Researcher: The target is an Lrp/AsnC family transcriptional regulator from Tateyamaria: MLNDTDRRILRQWQAAPDLSPAELAERARVSIGQLARRQARLREAGVVRGVRAVIDWAALGYVVEVSLRVTLDKTQGSAFDQFIDAARAVPEVIEIQTFLGRVDVRLSVIARDMAHYQHLYRSKILTLPHIADIEALMHVARIKSDEALPL

The starting minibinder is: RSFAERIYEDARAIYEEGRRSGNRKIIRKYEEFERKYEEYRRTGDFELFIQVFFLSLQLLFLRKKQ

The predicted pose of the binder on its target:
């Protein structure tokens, strides 16, 4: 699927996402037309999942981050889907991951302060359907995140 | 009242409810909360405050389940 040319494009794009098409094409050693076609194929194939601004939520005043480990009561076959659909609707839930094992789902939740987190917990987290158990871990630091992929 | 004192009052209220209903999970969790809260009061240690806060949230969860 990925050839050497695709890898060059991805390497340069990842390293400097603000490059103009002309600059990116030059660094990847392709024509602008080749770049456009290959970017389109990479997006359609799902290799490039999207482009977005990365915003530091701490700069917006979200200084609390909590990892919630949730075990679901799965006696109803729809329990996972119902929980996930409800959790996706909570704006302060910025990540959702599912697992095989004792913990079924992990949520990352941000809040402005501990009082705001307490309110979110009561009003938006505890109201999620099918929770059998819930444990919280306070984030201390993100050491490595959203860094360059090995290309 | 301070945020920590409100946390204590809320946790105490959950404990009294759990005592009346015989809810052993709430009683045991409150005992853990109270030990940490008293240590926090003596030391002012922020890490202890974080533990106290999350224990109080576990009490809210246990109350909701009963």

Modeller: Every structure and binding outcome here comes from computation rather than experiment.

Researcher: The binder's I50 rests against target M114 and M138, and its F53 against M114, Y117 and Q118. How does a mutant with I50M and F53H rank against the start?

Modeller: Far below it in predicted binding, with no reliable placement on the target. Histidine may be too polar for the phenylalanine's spot, though either swap could be responsible.

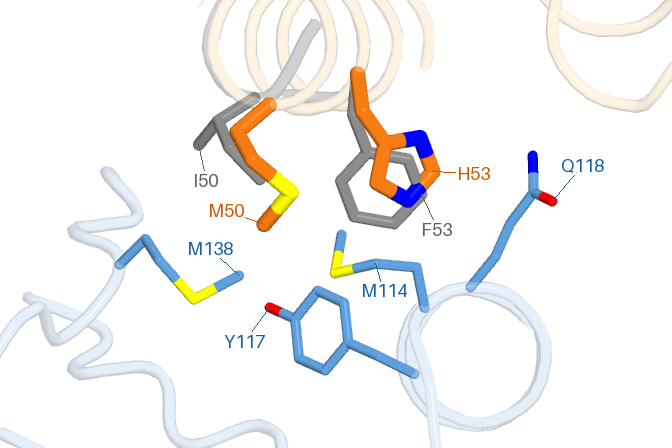
Binder swaps I50M and F53H near target M114, Y117, Q118 and M138, with old side chains gray, new ones orange and target residues blue. Here and below, any dashes link polar atoms that lie close in one sampled model; the text counts only contacts that most of the models share.

Researcher: Binder F54 lies against target V66, A136 and M138. Would F54I, together with I50F and F53W, be a step backward?

Modeller: Yes, predicted binding worsens greatly. F50 keeps the old contacts, and W53 reaches target V66 and M138 and hydrogen-bonds to Q118, but I54 retains only target A136. Binder F49 meets target M114, while binder R63 nears the similarly positive target R122. The redistributed bulk may shift the helix unfavorably.

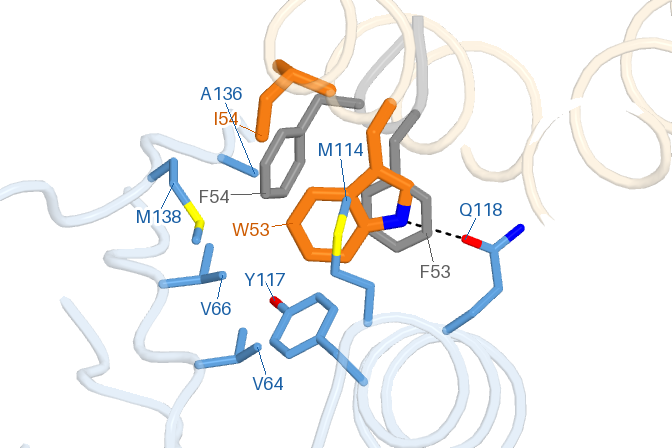
F53W and F54I beside target V66, M114, Y117, Q118, A136 and M138.

Researcher: Binder F3, on the first helix, touches target M114, A115 and Q118, while L60, on the third, touches target Y121 and R122. Do F3V and L60R improve complementarity?

Modeller: No, modelled binding is far worse, and no convincing complex emerges. Valine may leave a gap, and arginine could repel target R122.

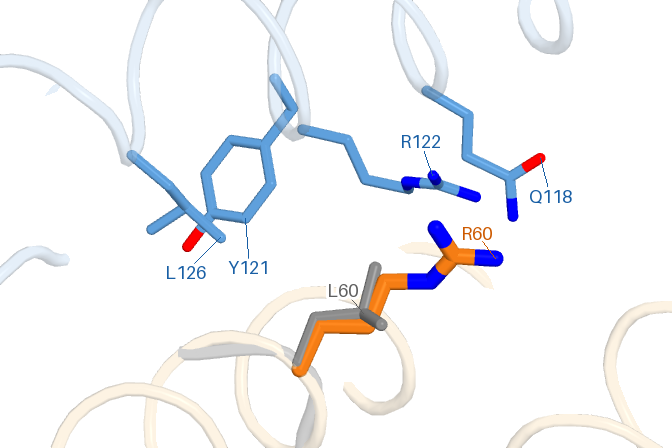
L60R, overlaid on the earlier design's pose, near target Y121 and R122.

Researcher: Binder L57 contacts target Y117, Q118 and Y121, with a backbone hydrogen bond to Y121. Binder F61 covers target L126, I131, D133 and I134. Would you expect L57Q and F61Y, plus F53V, to destabilise the complex?

Modeller: Yes, severe destabilisation is predicted, leaving the binder's position uncertain. Shrinking one hydrophobic side chain while making others more polar probably undermines the helix's binding face.

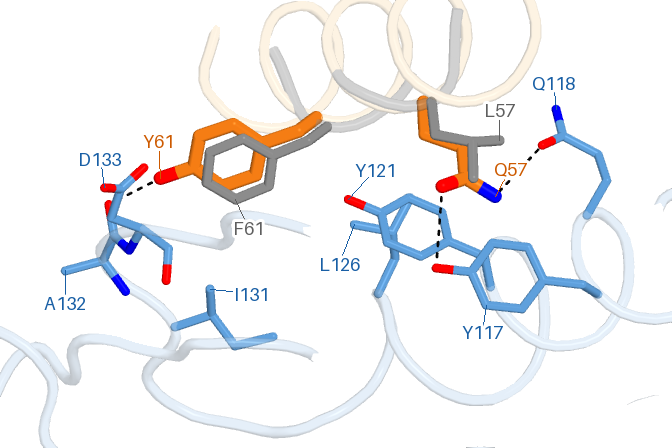
L57Q and F61Y among target Y117, Y121, L126 and I131.

Researcher: Binder K65 hydrogen-bonds to the backbone of target A132. Is K65M, with F53I and L57M, likely to hurt the interaction?

Modeller: Yes, it is predicted to hurt badly, and no bound arrangement is trustworthy. The new residues are all hydrophobic, which suggests that shape matters as well as greasiness.

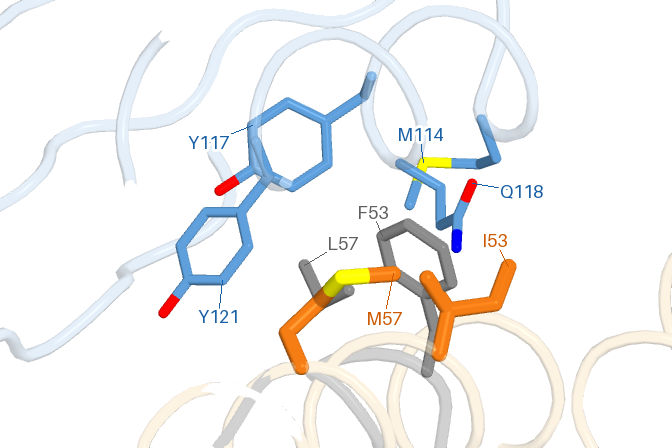
F53I and L57M facing target M114, Y117, Q118 and Y121.

Researcher: Binder K64 only grazes target L126. Where does a mutant with K64V, I50T and L60I rank?

Modeller: About level with the start in the predictions, so the start stays. T50 keeps only target M114, I60 only target R122, and V64 still grazes L126. Binder K65 loses its hydrogen bond, while binder F49 gains target M114, perhaps compensating.

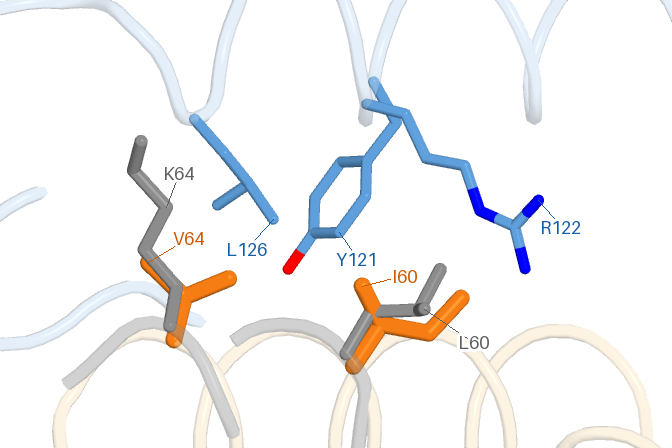
L60I and K64V beside target Y121, R122 and L126.

Researcher: Would L60I be a step backward alongside F54D, which replaces the ring lying on target V66, A136 and M138?

Modeller: Yes, predicted binding worsens. D54 merely brushes target A136, while I60 touches target Y121 and R122. Binder F53 gains target M138, and binder R63 nears target R122. Since L60I appears in a tolerated mutant, a charge facing a hydrophobic patch is the likelier cause.

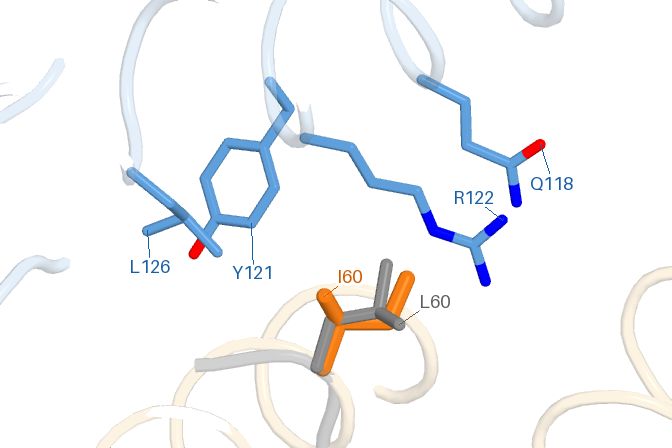
L60I near target Q118, Y121, R122 and L126.

Researcher: Binder Q58 has no consistent target contact, and L60 leans on target Y121 and R122. Do Q58K and L60M improve the fit?

Modeller: Yes, predicted binding improves, and this becomes the best design so far, with both swaps carried forward. K58 forms salt bridges with target D133 and E135 and hydrogen-bonds to the I134 backbone. M60 lies against target Q118 and Y121, and binder F54 gains target L137. Matching the acidic strand with lysine is a plausible explanation, though neither swap is tested alone.

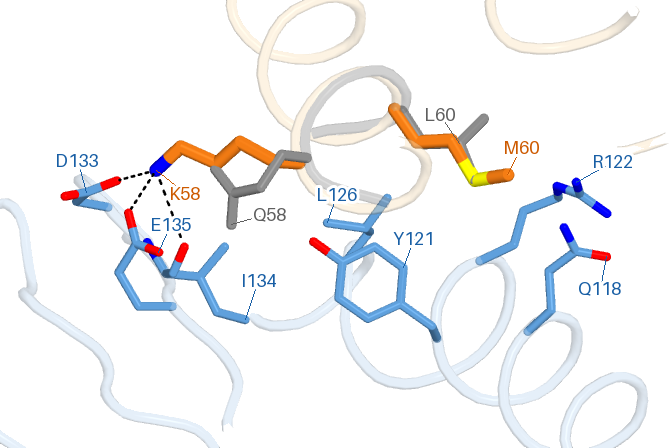
Q58K and L60M with target Q118, Y121, D133, I134 and E135.

Researcher: Now binder F54 covers target V66 and A136 through M138, L57 meets target Y117 and Y121, and K65 bonds to the backbone of target I131. Would F54W, L57Y and K65F destabilise the complex?

Modeller: Yes, the computed complex is far less stable, with no dependable docking. The larger rings may crowd the interface.

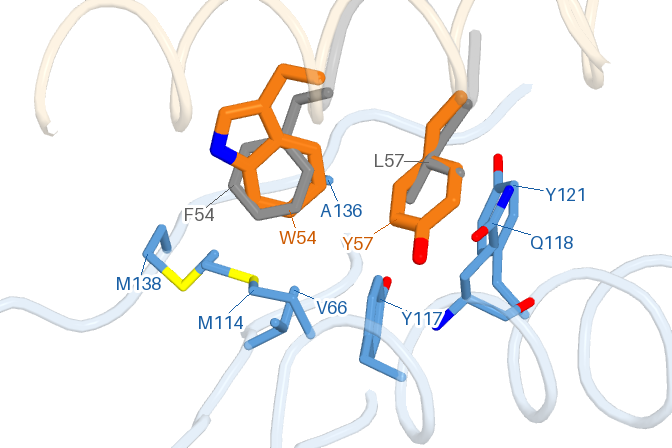
F54W and L57Y near target V66, Y117, Y121, A136 and M138.

Researcher: Binder F61 still spans target L126, I131, D133 and I134. Is F61L, with F54L and L57I, likely to hurt?

Modeller: Yes, the predicted loss is large. L54 holds only target M138, L61 loses target I131, and binder K58 loses its bridge to target E135. I57 touches target Y117, Q118 and Y121 but lacks the backbone hydrogen bond. Binder K65 gains packing against target A132, apparently too little to compensate.

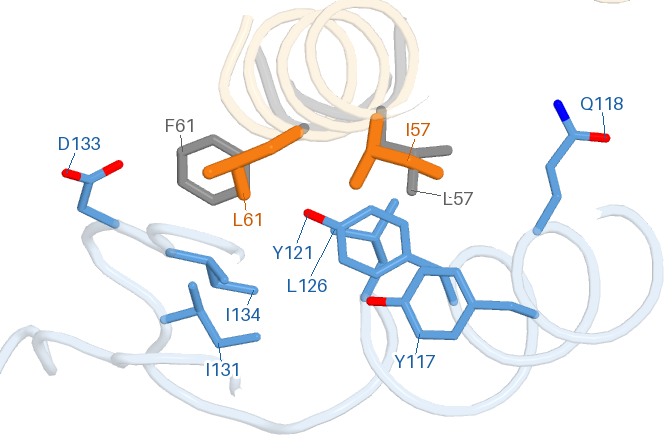
L57I and F61L beside target Y117, Y121, L126 and I134.

Researcher: How do F54L and F61L rank when paired instead with Q51E, at a binder position with no lasting target contact?

Modeller: Roughly level with the best design so far in predicted binding, so they are not adopted. E51 stays unengaged, L54 skims target A136 and M138, L61 keeps target L126, D133 and I134, and binder K65 again meets target A132. This points to L57I in the previous loss, perhaps because isoleucine branches close to the backbone, although Q51E also differs.

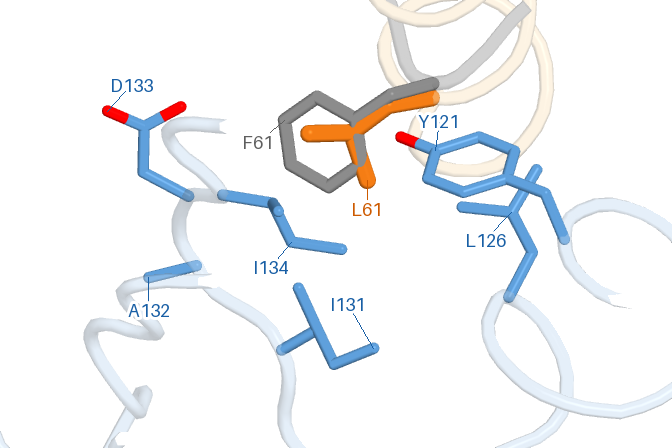
F61L facing target L126, I131, D133 and I134.

Researcher: Would I50P, F53H and K58E be a step backward? They replace residues touching target M114 and the lysine paired with target D133 and E135.

Modeller: Yes, a long step back in predicted binding, with no credible bound structure. Proline can disrupt the helix, histidine adds polarity, and glutamate would face like charges, so any could contribute.

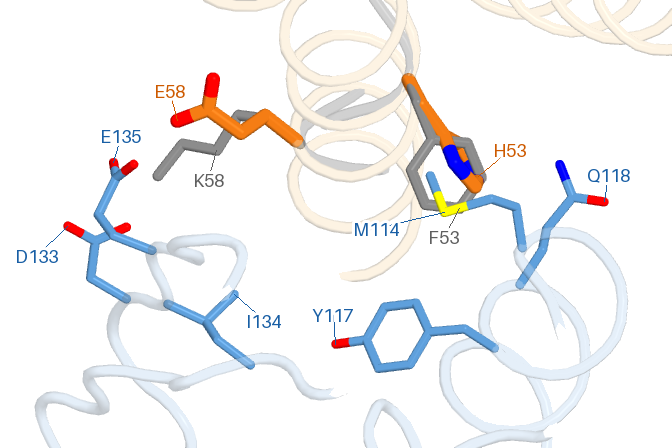
F53H and K58E, overlaid on the earlier design's pose, near target M114, Y117, D133 and E135.

Researcher: Binder I7 lightly touches target Q118, and F54 occupies the patch around target V66. Do I7V and F54R improve complementarity?

Modeller: No, modelled binding worsens. V7 still skims Q118. R54 hydrogen-bonds to the backbone of target A136 and touches M138, but gives up V66 and L137. Binder F49 and F53 gain target M114 and M138 respectively, while binder K64 leaves target L126. As with aspartate, charge seems to suit position 54 poorly.

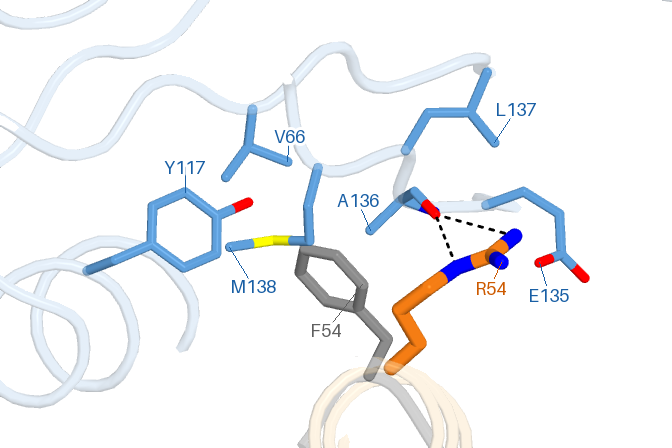
F54R beside target V66, A136, L137 and M138.

Researcher: Neither R6 nor Q51 of the binder steadily touches the target. Would R6Q and Q51P destabilise the complex?

Modeller: No, predicted stability stays about the same, and neither is kept. Both positions remain unengaged. Binder F49 picks up target M114 and binder L57 target Q118, while F54 loses target L137. These small shifts don't explain why the helix tolerates proline.

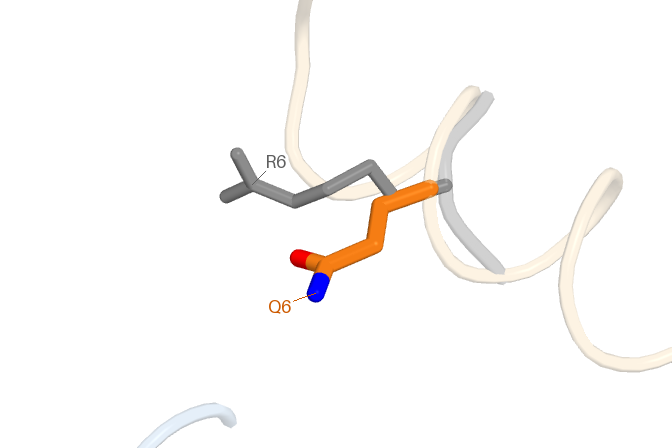
R6Q, with no target residue near enough to draw.

Researcher: Binder A4 makes no regular contact, while K65 bonds to the backbone of target I131. Are A4P and K65L likely to hurt?

Modeller: No, the predicted interaction is about the same, so the best design so far stands. P4 remains unengaged, and L65 just brushes target I131 and A132. The lysine's hydrogen bond looks dispensable.

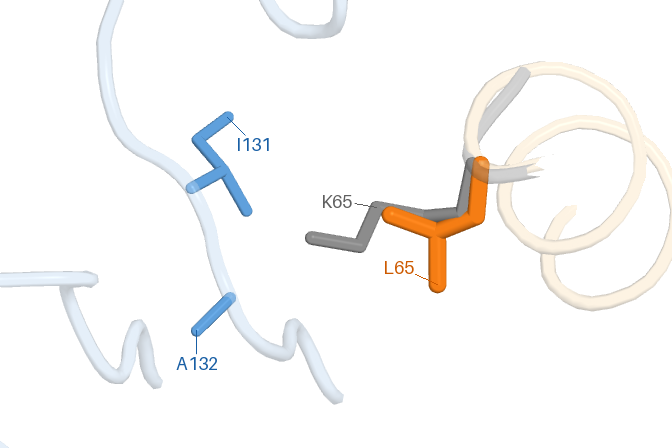
K65L next to target I131 and A132.

Researcher: Binder R12 has no stable target partner, while F61 and K65 both reach target I131. How does a mutant with R12K, F61L and K65L rank?

Modeller: Above the best design so far in predicted binding, so all three swaps carry forward. K12 stays unengaged, L61 touches target L126, D133 and I134, and L65 settles against target A132. The smaller residue at 61 may let L65 sit closer. Each leucine appears separately in a level mutant, so they may cooperate, but R12K cannot be excluded.

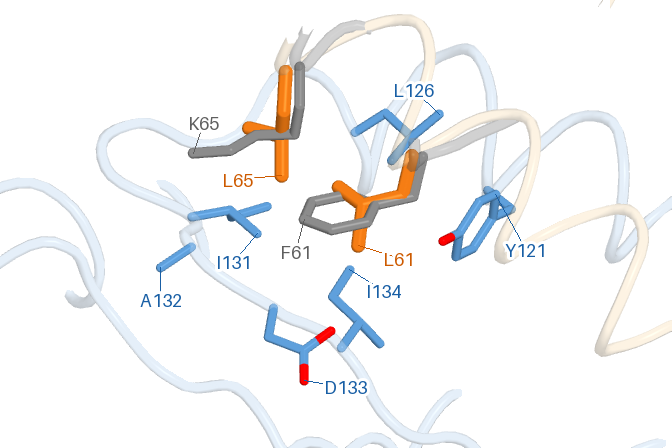
F61L and K65L with target L126, A132, D133 and I134.

Researcher: In this design, binder K64 rests on target L126 and hydrogen-bonds to its backbone. Would K64E, with F54Y and L61G, be a step backward?

Modeller: Yes, predicted binding falls sharply, and the binder cannot be placed reliably. Glycine removes a packing side chain and may loosen the helix, though the other swaps could also cost.

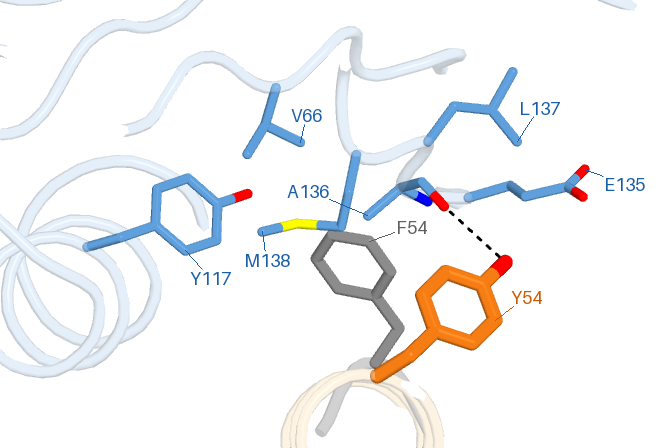
F54Y near target V66, A136, L137 and M138.

Researcher: Binder D10 forms a salt bridge with target R122, and L57 sits against target Y117 and Y121. Do D10R and L57F improve the fit?

Modeller: No, computed binding is much worse. R10 hydrogen-bonds to target Q118 but lies near the positive R122. F57 keeps the leucine's contacts and adds Q118, yet binder F3 and F53 lose that target residue, and I50 loses target M114. Repulsion and crowding are both plausible.

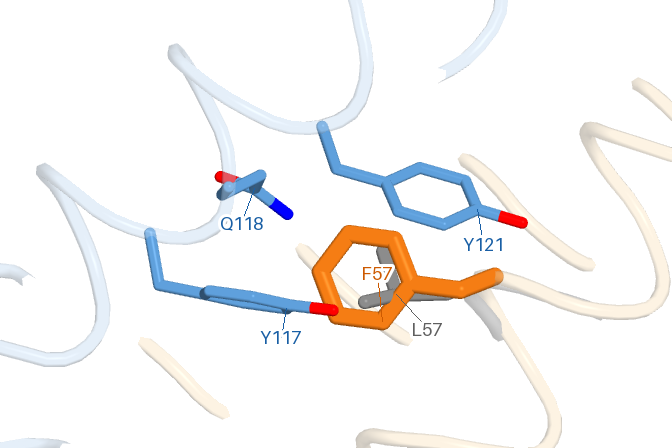
L57F against target Y117, Q118 and Y121.

Researcher: Binder F53, F54 and L61 cover the patches around target M114, V66 and L126. Would F53A, F54P and L61T destabilise the complex?

Modeller: Yes, a large loss of stability is predicted, with no clear binding mode. These swaps probably strip away hydrophobic packing, and proline may distort the helix.

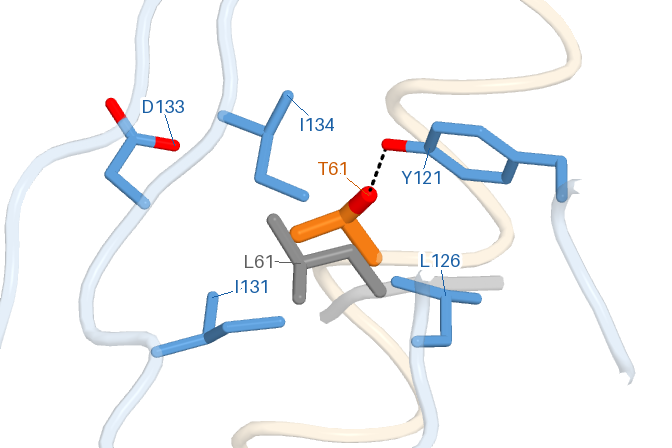
L61T near target L126, I131, D133 and I134.

Researcher: Which design is best overall?

Modeller: The one carrying R12K, Q58K, L60M, F61L and K65L, with a confidently modelled interface and far better predicted binding than the start: RSFAERIYEDAKAIYEEGRRSGNRKIIRKYEEFERKYEEYRRTGDFELFIQVFFLSLKLMLLRKLQ

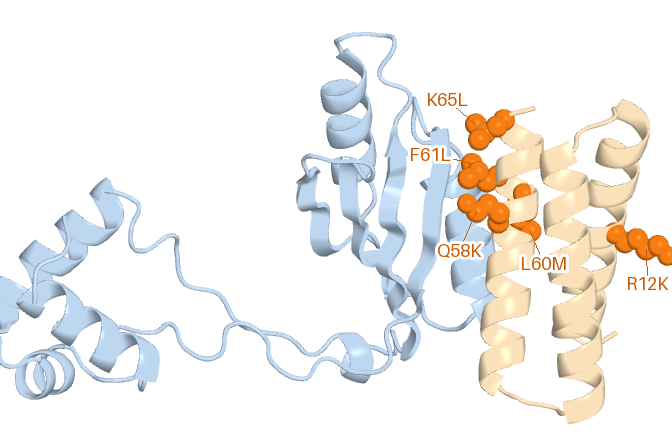
The whole final complex, with the target pale blue, the binder pale orange and side chains changed from the start as orange spheres.

Researcher: What does this target want from a binder?

Modeller: The predictions favor a hydrophobic face on the third helix, flanked by matching charges. Binder F53 covers target M114, Y117 and Q118, supported by binder F3 and I50. Position 54 wants a nonpolar side chain for target V66 and A136 through M138, with phenylalanine retained and leucine tolerated in one combination. Leucine suits 57, against target Y117 and Y121; every mutant replacing it fares far worse, though always with other swaps.

Further along, the favored combinations are lysine at 58, facing target D133 and E135, with methionine at 60, and leucines at 61 and 65, reaching target L126 and A132. An acidic residue at binder position 10 complements target R122.

The predictions argue against charge at 54, reversed charges at 10 or 58, and combinations that shrink, enlarge or add polarity to binder positions 53 and 57.